# Varying a nanobody against a DUF1508 protein

The target is a DUF1508 domain-containing protein from Pseudomonadota: MINGTAQEFSGLFNLPGEGFVAQLRNSTGTVLYDKQGLQFLILQRKESGLETRAAEEALARINTLSVTLAVQPV

The starting nanobody, numbered sequentially along its chain: QLQLQESGPGLVKPSETLSLTCTVSGGSVSSGGYYWGWIRQPPGKGLEWIGHIDHSGRTKYNPSLENRVTISVDTSKNQFSLKLSSVTAADTAVYYCARLRRLSPHAFYIGYRGQGTLVTVSS

Predicted complex (target, then binder):
């Protein structure tokens, strides 16, 4: 059993100097990821056989905030 | 263990300066590699990052606030502070202090955040 493998998407911020970031929590702490950080995180987790659902939800939500809402997220 | 605690007046009059202090215990505000930040949440609204300061004294502020905000560090008291000038009712919010550590160009670790303190701007 690997500590820190579960992730929870828990919020979004506009971080000065960094743009929109997503807050993900796990057993080791809280990390804010920008869009590129989420993309890299998803790739790393897929390579390690870990679930990516929270990171993918966060990425979808951050993309929605970066543009006018014209299409419903799923 | 590192702890952060906000302090300051809970009521501020319009046009005056909102002044808050975050006291850090179990660590040092002068440690390199960390950013010390202020966040607020107005009633019924989302979180808004106000700004942060690093170990070298470099600040980054939310552009919507940058002409009214100053973040500073007092290493002798192990504190960092927020001053927001010319406040109006729109500045009423819960204010939080936090420590961030950059993990990569695209990721920050938040290990610690204060409990939050409500500041009301009212006559």
């Amino acid at each position: 059993m690997i500590n820190g493998t579960a992730q929870e998407f828990s919020g979004l911020f506009n971080l000065p100097g960094e743009g929109f970031v997503a807050q993900l929590r796990n057993s080791t702490g809280t990390v804010l990821y920008d869009k590129q950080g989420l993309q890299f995180l998803i790739l790393q987790r897929k390579e390690s056989g870990l679930e990516t659902r929270a990171a993918e939800e966060a990425l979808a939500r951050i993309n929605t905030l970066s543009v006018t809402l014209a299409v419903q997220p799923v | 263990q590192l702890q952060l605690q906000e302090s300051g007046p809970g009521l501020v009059k319009p046009s005056e300066t909102l002044s808050l202090t975050c006291t850090v215990s179990g660590g040092s505000v002068s440690s390199g590699g960390y950013y010390w930040g202020w966040i607020r949440q107005p009633p019924g609204k989302g979180l808004e990052w106000i700004g942060h300061i690093d170990h070298s004294g470099r600040t980054k502020y939310n552009p919507s606030l940058e002409n009214r905000v100053t973040i500073s560090v007092d290493t002798s008291k192990n504190q960092f502070s927020l001053k927001l000038s010319s406040v109006t009712a729109a500045d009423t919010a819960v204010y939080y202090c936090a420590r961030l550590r950059r993990l990569s160009p695209h990721a920050f670790y938040i290990g610690y955040r204060g409990q939050g303190t409500l500041v009301t701007v009212s006559s």

All structures here are computed models, and the binding outcomes drawn from them are predictions rather than measurements.

## 1. What does L103A/H106D/F108M do?

All three mutations fall in the nanobody's CDR3 loop. Leu103 rests on target Val31, while His106 hydrogen-bonds to target Asp34 and Gln36. Phe108 lies against target Leu15 and Glu18 and pairs backbones with Leu32.

The variant scores far below the start, which remains the working design. No reliable complex emerges, and the loss cannot be assigned to any one mutation.

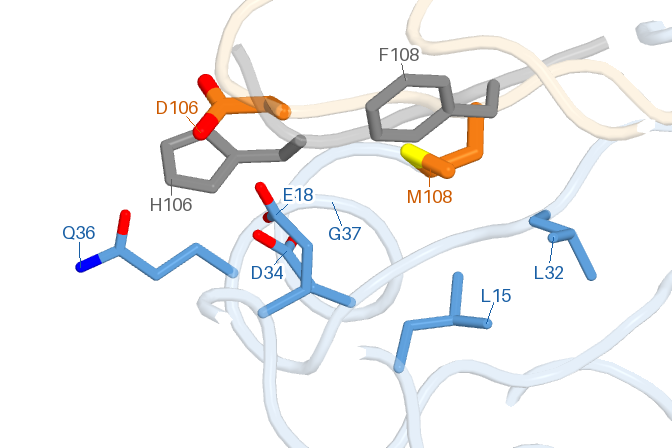
H106D and F108M, with old side chains in gray, new ones in orange, and target Leu15, Glu18, Leu32, Asp34, Gln36 and Gly37 in blue. Each close-up shows one of several predicted models, with close polar atoms joined by dashes; only those that persist from model to model count as bonds in the text.

## 2. How does L100Y fare?

Leu100 in CDR3 only grazes target Leu15 and Leu32. With tyrosine there, the nanobody is expected to be a much weaker binder. Its placement becomes uncertain, perhaps because a bulky ring with a polar tip fits poorly beside these leucines.

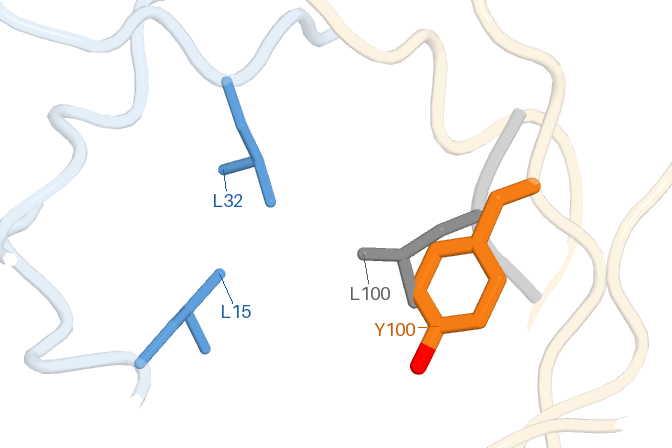
L100Y beside target Leu15 and Leu32.

## 3. What happens with R102G?

Arg102 in CDR3 forms a salt bridge with target Glu18. The glycine variant falls far below the working design and has no dependable binding geometry. Losing the charge pair is the likely cause, though glycine may also loosen the loop.

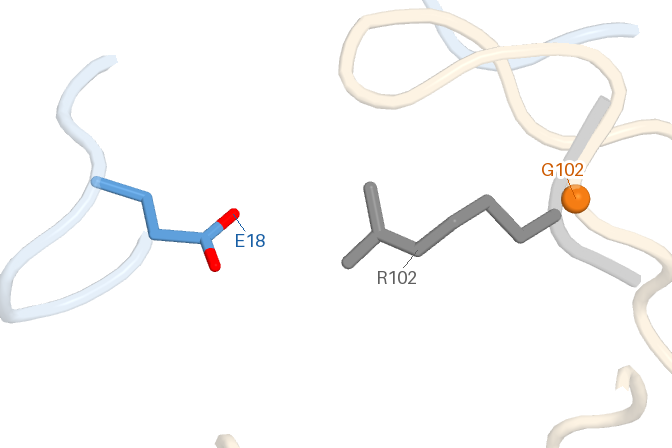
R102G with target Glu18.

## 4. What is the effect of H106I?

The binder's His106 sits against target Asp34, Gln36 and Gly37, where a loop meets a helix, and hydrogen-bonds to the first two. Isoleucine scores far lower, with no trustworthy structure to inspect. It could keep the backbone bond to Asp34, but its branched hydrocarbon side chain probably cannot replace a flat, polar ring.

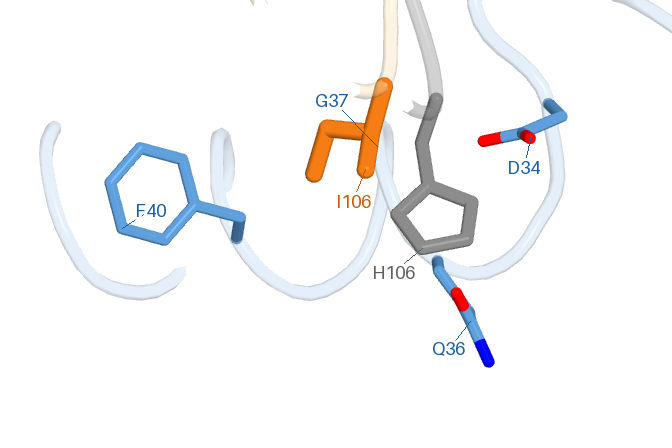
H106I near target Asp34, Gln36, Gly37 and Phe40.

## 5. Does P105K change the picture?

Pro105 in CDR3 makes only glancing contact with target Glu18 and Asp34. Lysine scores about the same, so the working design keeps proline. The new side chain barely reaches those acidic residues either, which may be why its positive charge adds nothing.

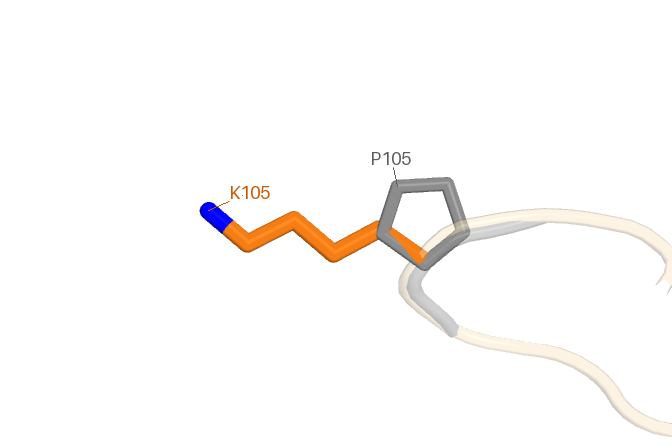
P105K, with no target residue close enough to draw.

## 6. How does A107F compare?

Ala107 in CDR3 nestles against Tyr33 on a target strand. Phenylalanine is expected to make a far weaker binder, and no convincing complex forms in the model. A space that suits a methyl group may simply be too tight for a ring.

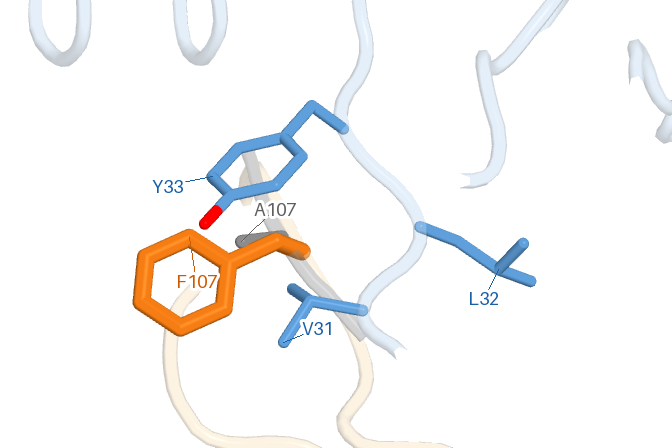
A107F alongside target Val31, Leu32 and Tyr33.

## 7. What follows from F108R?

The binder's Phe108 contacts target Leu15 and Glu18 while its backbone bonds to Leu32. Arginine scores far below the working design, leaving the bound arrangement unresolved. Although it could in principle pair with Glu18, the result suggests that this site needs hydrophobic surface more than a complementary charge.

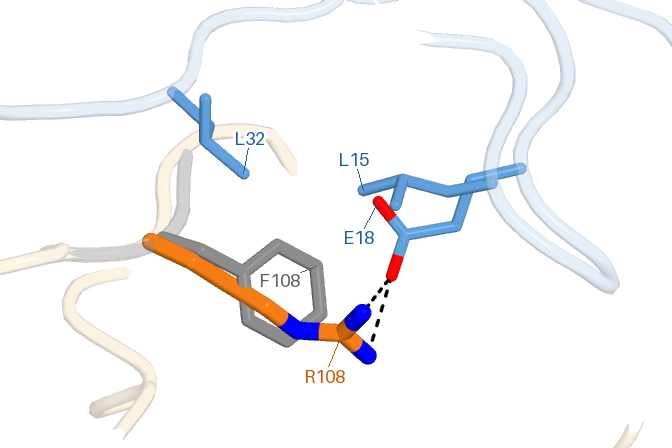
F108R with target Leu15, Glu18 and Leu32.

## 8. Where does K60Y land?

Lys60, in the nanobody's CDR2, brushes target Pro16 and Gly17. The variant scores roughly level with the working design and is not carried forward. Tyrosine settles more fully against both residues, so added contact alone does not guarantee a better prediction.

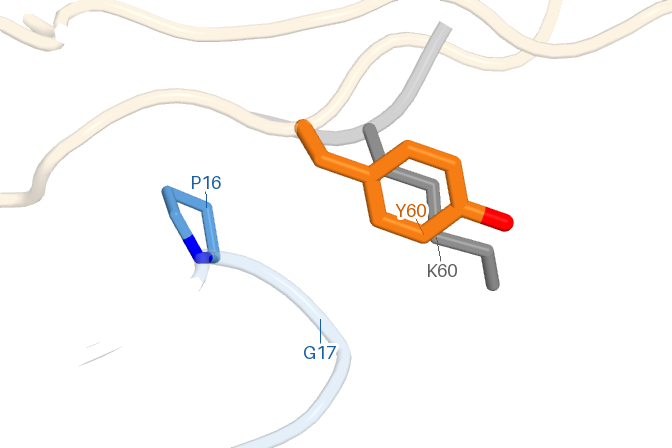
K60Y next to target Pro16 and Gly17.

## 9. What does Y109D do?

Tyr109 in CDR3 lies over target Gly29 and Thr30 and hydrogen-bonds to the backbone of Thr28. Aspartate scores above it, and Y109D enters the working design.

Asp109 only skims target Thr30. Elsewhere, binder His52 now meets target Pro16, and binder Arg113 comes near target Arg25, a potentially repulsive pairing. The nanobody may be sitting a little differently, but these contacts do not clearly explain the gain.

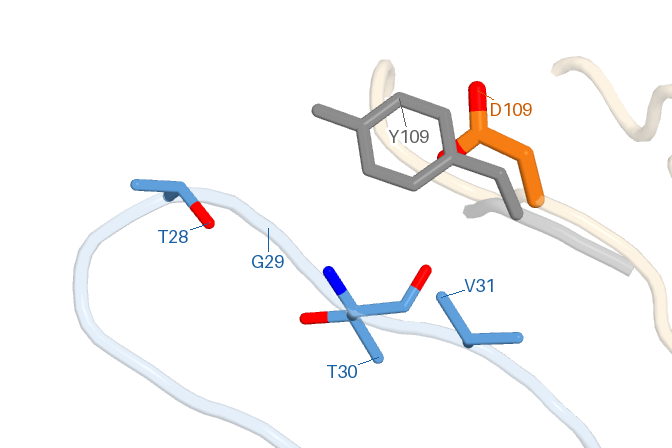
Y109D beside target Thr28, Gly29, Thr30 and Val31.

## 10. How does L100I/A107S/D109N fare?

In the working design, Leu100 now leans on target Leu15, Ala107 rests on target Tyr33, and Asp109 lightly touches target Thr30. This combination is expected to bind much more weakly and cannot be placed with confidence. Each mutation looks conservative, yet altered branching, added polarity or lost charge could each contribute.

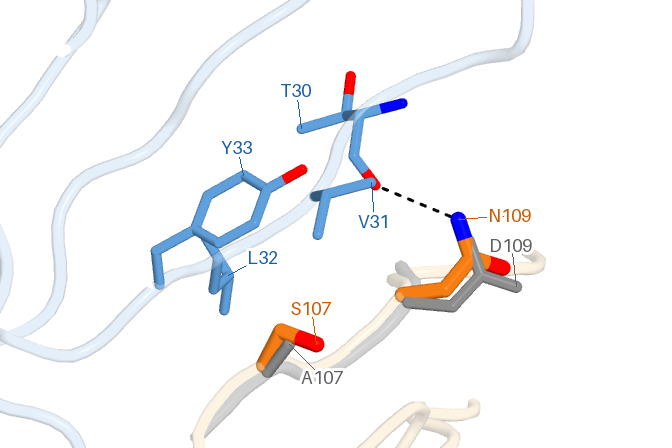
A107S and D109N with target Thr30, Val31, Leu32 and Tyr33.

## 11. What happens with H106R?

The binder's His106 still hydrogen-bonds to target Asp34 and Gln36 and touches Gly37. Arginine scores far below the working design, with no clear bound position. Since both a hydrophobic replacement and a long, charged one do poorly, the site probably depends on histidine's particular shape and hydrogen-bonding geometry.

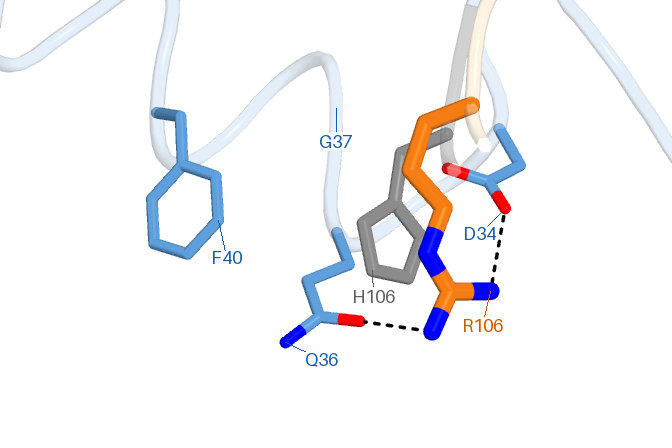
H106R near target Asp34, Gln36, Gly37 and Phe40.

## 12. What is the effect of L103K?

Leu103 in CDR3 covers Val31 on a target strand. The lysine variant is expected to be a weaker binder, so leucine stays. Lysine still reaches Val31, but a flexible chain ending in a charge is probably a poorer partner for valine.

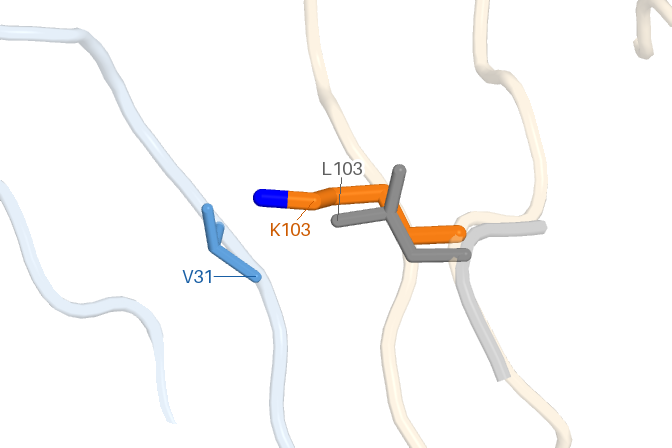
L103K against target Val31.

## 13. How does S104N/F108K/I110L compare?

Within CDR3, Ser104 has no lasting target contact, and Phe108 touches target Leu15, Glu18 and Leu32. Ile110 pairs backbones with target Thr30 and lies against Thr30 and Leu32.

The variant scores far below the working design and yields no reliable complex. F108K is a plausible suspect because it resembles F108R, although this variant does not isolate it.

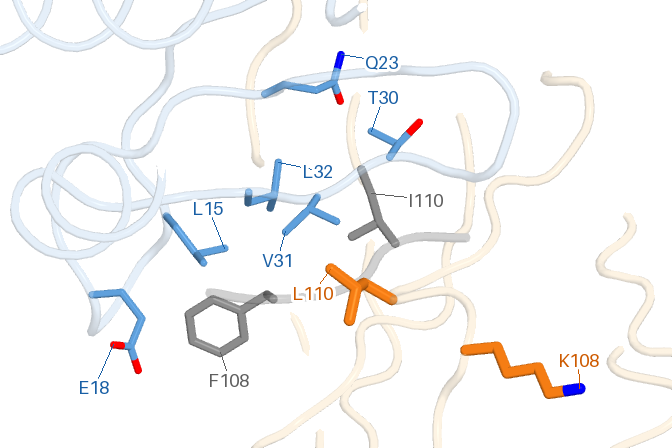
I110L and F108K laid onto the earlier design's pose, with target Leu15, Glu18, Gln23, Thr30, Val31 and Leu32.

## 14. Where does K60A land?

Lys60 of the working design now sits against target Pro16. Alanine scores lower and is set aside. It also touches Pro16, so the contacts alone do not explain the drop. Given that tyrosine is tolerated, a larger side chain may cover this target loop better.

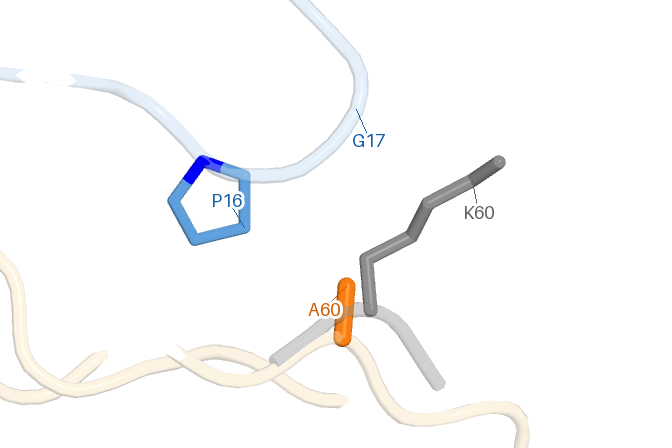
K60A next to target Pro16 and Gly17.

## 15. What follows from G111Q?

Gly111 in CDR3 makes no consistent contact with the target. With glutamine, the nanobody is expected to be a stronger binder, and G111Q joins Y109D in the working design.

Gln111 has no regular partner either, so the benefit appears indirect. Binder Leu100 gains contact with target Leu32, binder Tyr112 hydrogen-bonds to target Gln23, and binder Arg113 no longer sits close to the like-charged target Arg25.

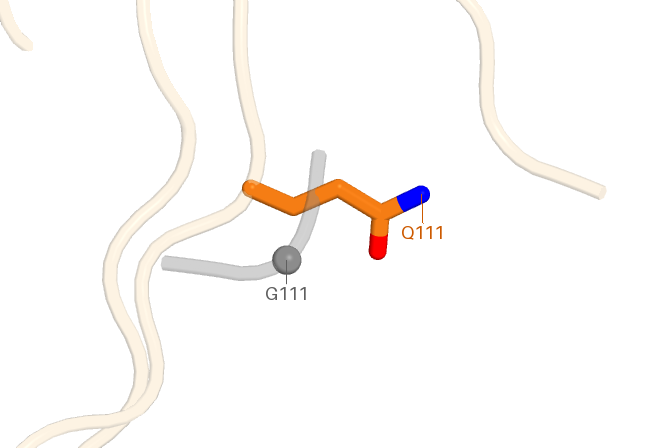
G111Q, with no target residue near enough to show.

## 16. What does F108W/I110L/Q111G do?

Binder Phe108 touches target Leu15, Glu18 and Leu32, and binder Ile110 touches target Thr30 and Leu32. Gln111, which reverts to glycine, has no stable target contact. The variant scores above the working design and replaces it.

Trp108 keeps the old contacts and extends to target Val21 and Asp34. Leu110 holds the same partners as isoleucine, both positions retain their backbone hydrogen bonds, and Gly111 just grazes target Thr30. Binder Arg113 takes over from Tyr112 in bonding to target Gln23, while binder Leu100 loses its contact with target Leu32. The broader tryptophan ring is an appealing explanation, but the gain belongs to the three mutations together.

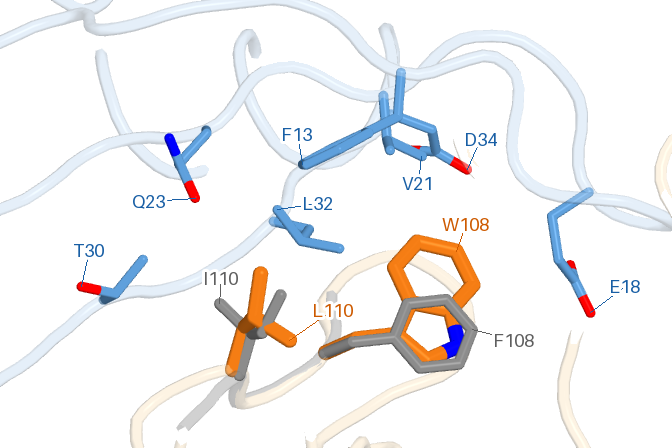
F108W and I110L among target Phe13, Glu18, Val21, Gln23, Thr30, Leu32 and Asp34.

## What does this target want from a binder?

The best design overall carries F108W/Y109D/I110L and scores far above the start, with a confidently modelled interface.

Its sequence: QLQLQESGPGLVKPSETLSLTCTVSGGSVSSGGYYWGWIRQPPGKGLEWIGHIDHSGRTKYNPSLENRVTISVDTSKNQFSLKLSSVTAADTAVYYCARLRRLSPHAWDLGYRGQGTLVTVSS

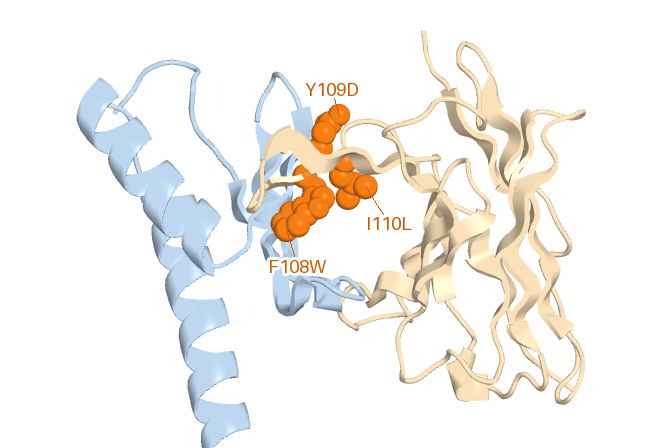
The whole final complex, with the target in pale blue, the binder in pale orange and side chains that differ from the start as orange spheres.

The predictions favor a CDR3 that runs along the target from Thr30 to Asp34, held by backbone hydrogen bonds from binder positions 106, 108 and 110. Along this stretch of the binder, they favor histidine at 106, a small alanine at 107 and an aromatic ring at 108. Leucine or isoleucine serves at 110, and aspartate is preferred to tyrosine at 109 despite making less contact.

Around that core, the models favor Arg102 for its salt bridge to target Glu18, Leu100 against target Leu15, and Leu103 on target Val31. Lysine or tyrosine at binder position 60 suits target Pro16. Framework residues Ile39, Leu47 and Trp49 together cover target Phe13, Leu15 and Pro16, though no variant tests them.

The predictions argue against bulky rings at binder positions 100 and 107, positive side chains in place of Leu103, His106 or the aromatic at 108, and trimming Arg102 or Lys60. Although the target offers acidic residues, placing new positive charge near them brings no predicted gain in these variants, and a close fit in shape appears to matter more.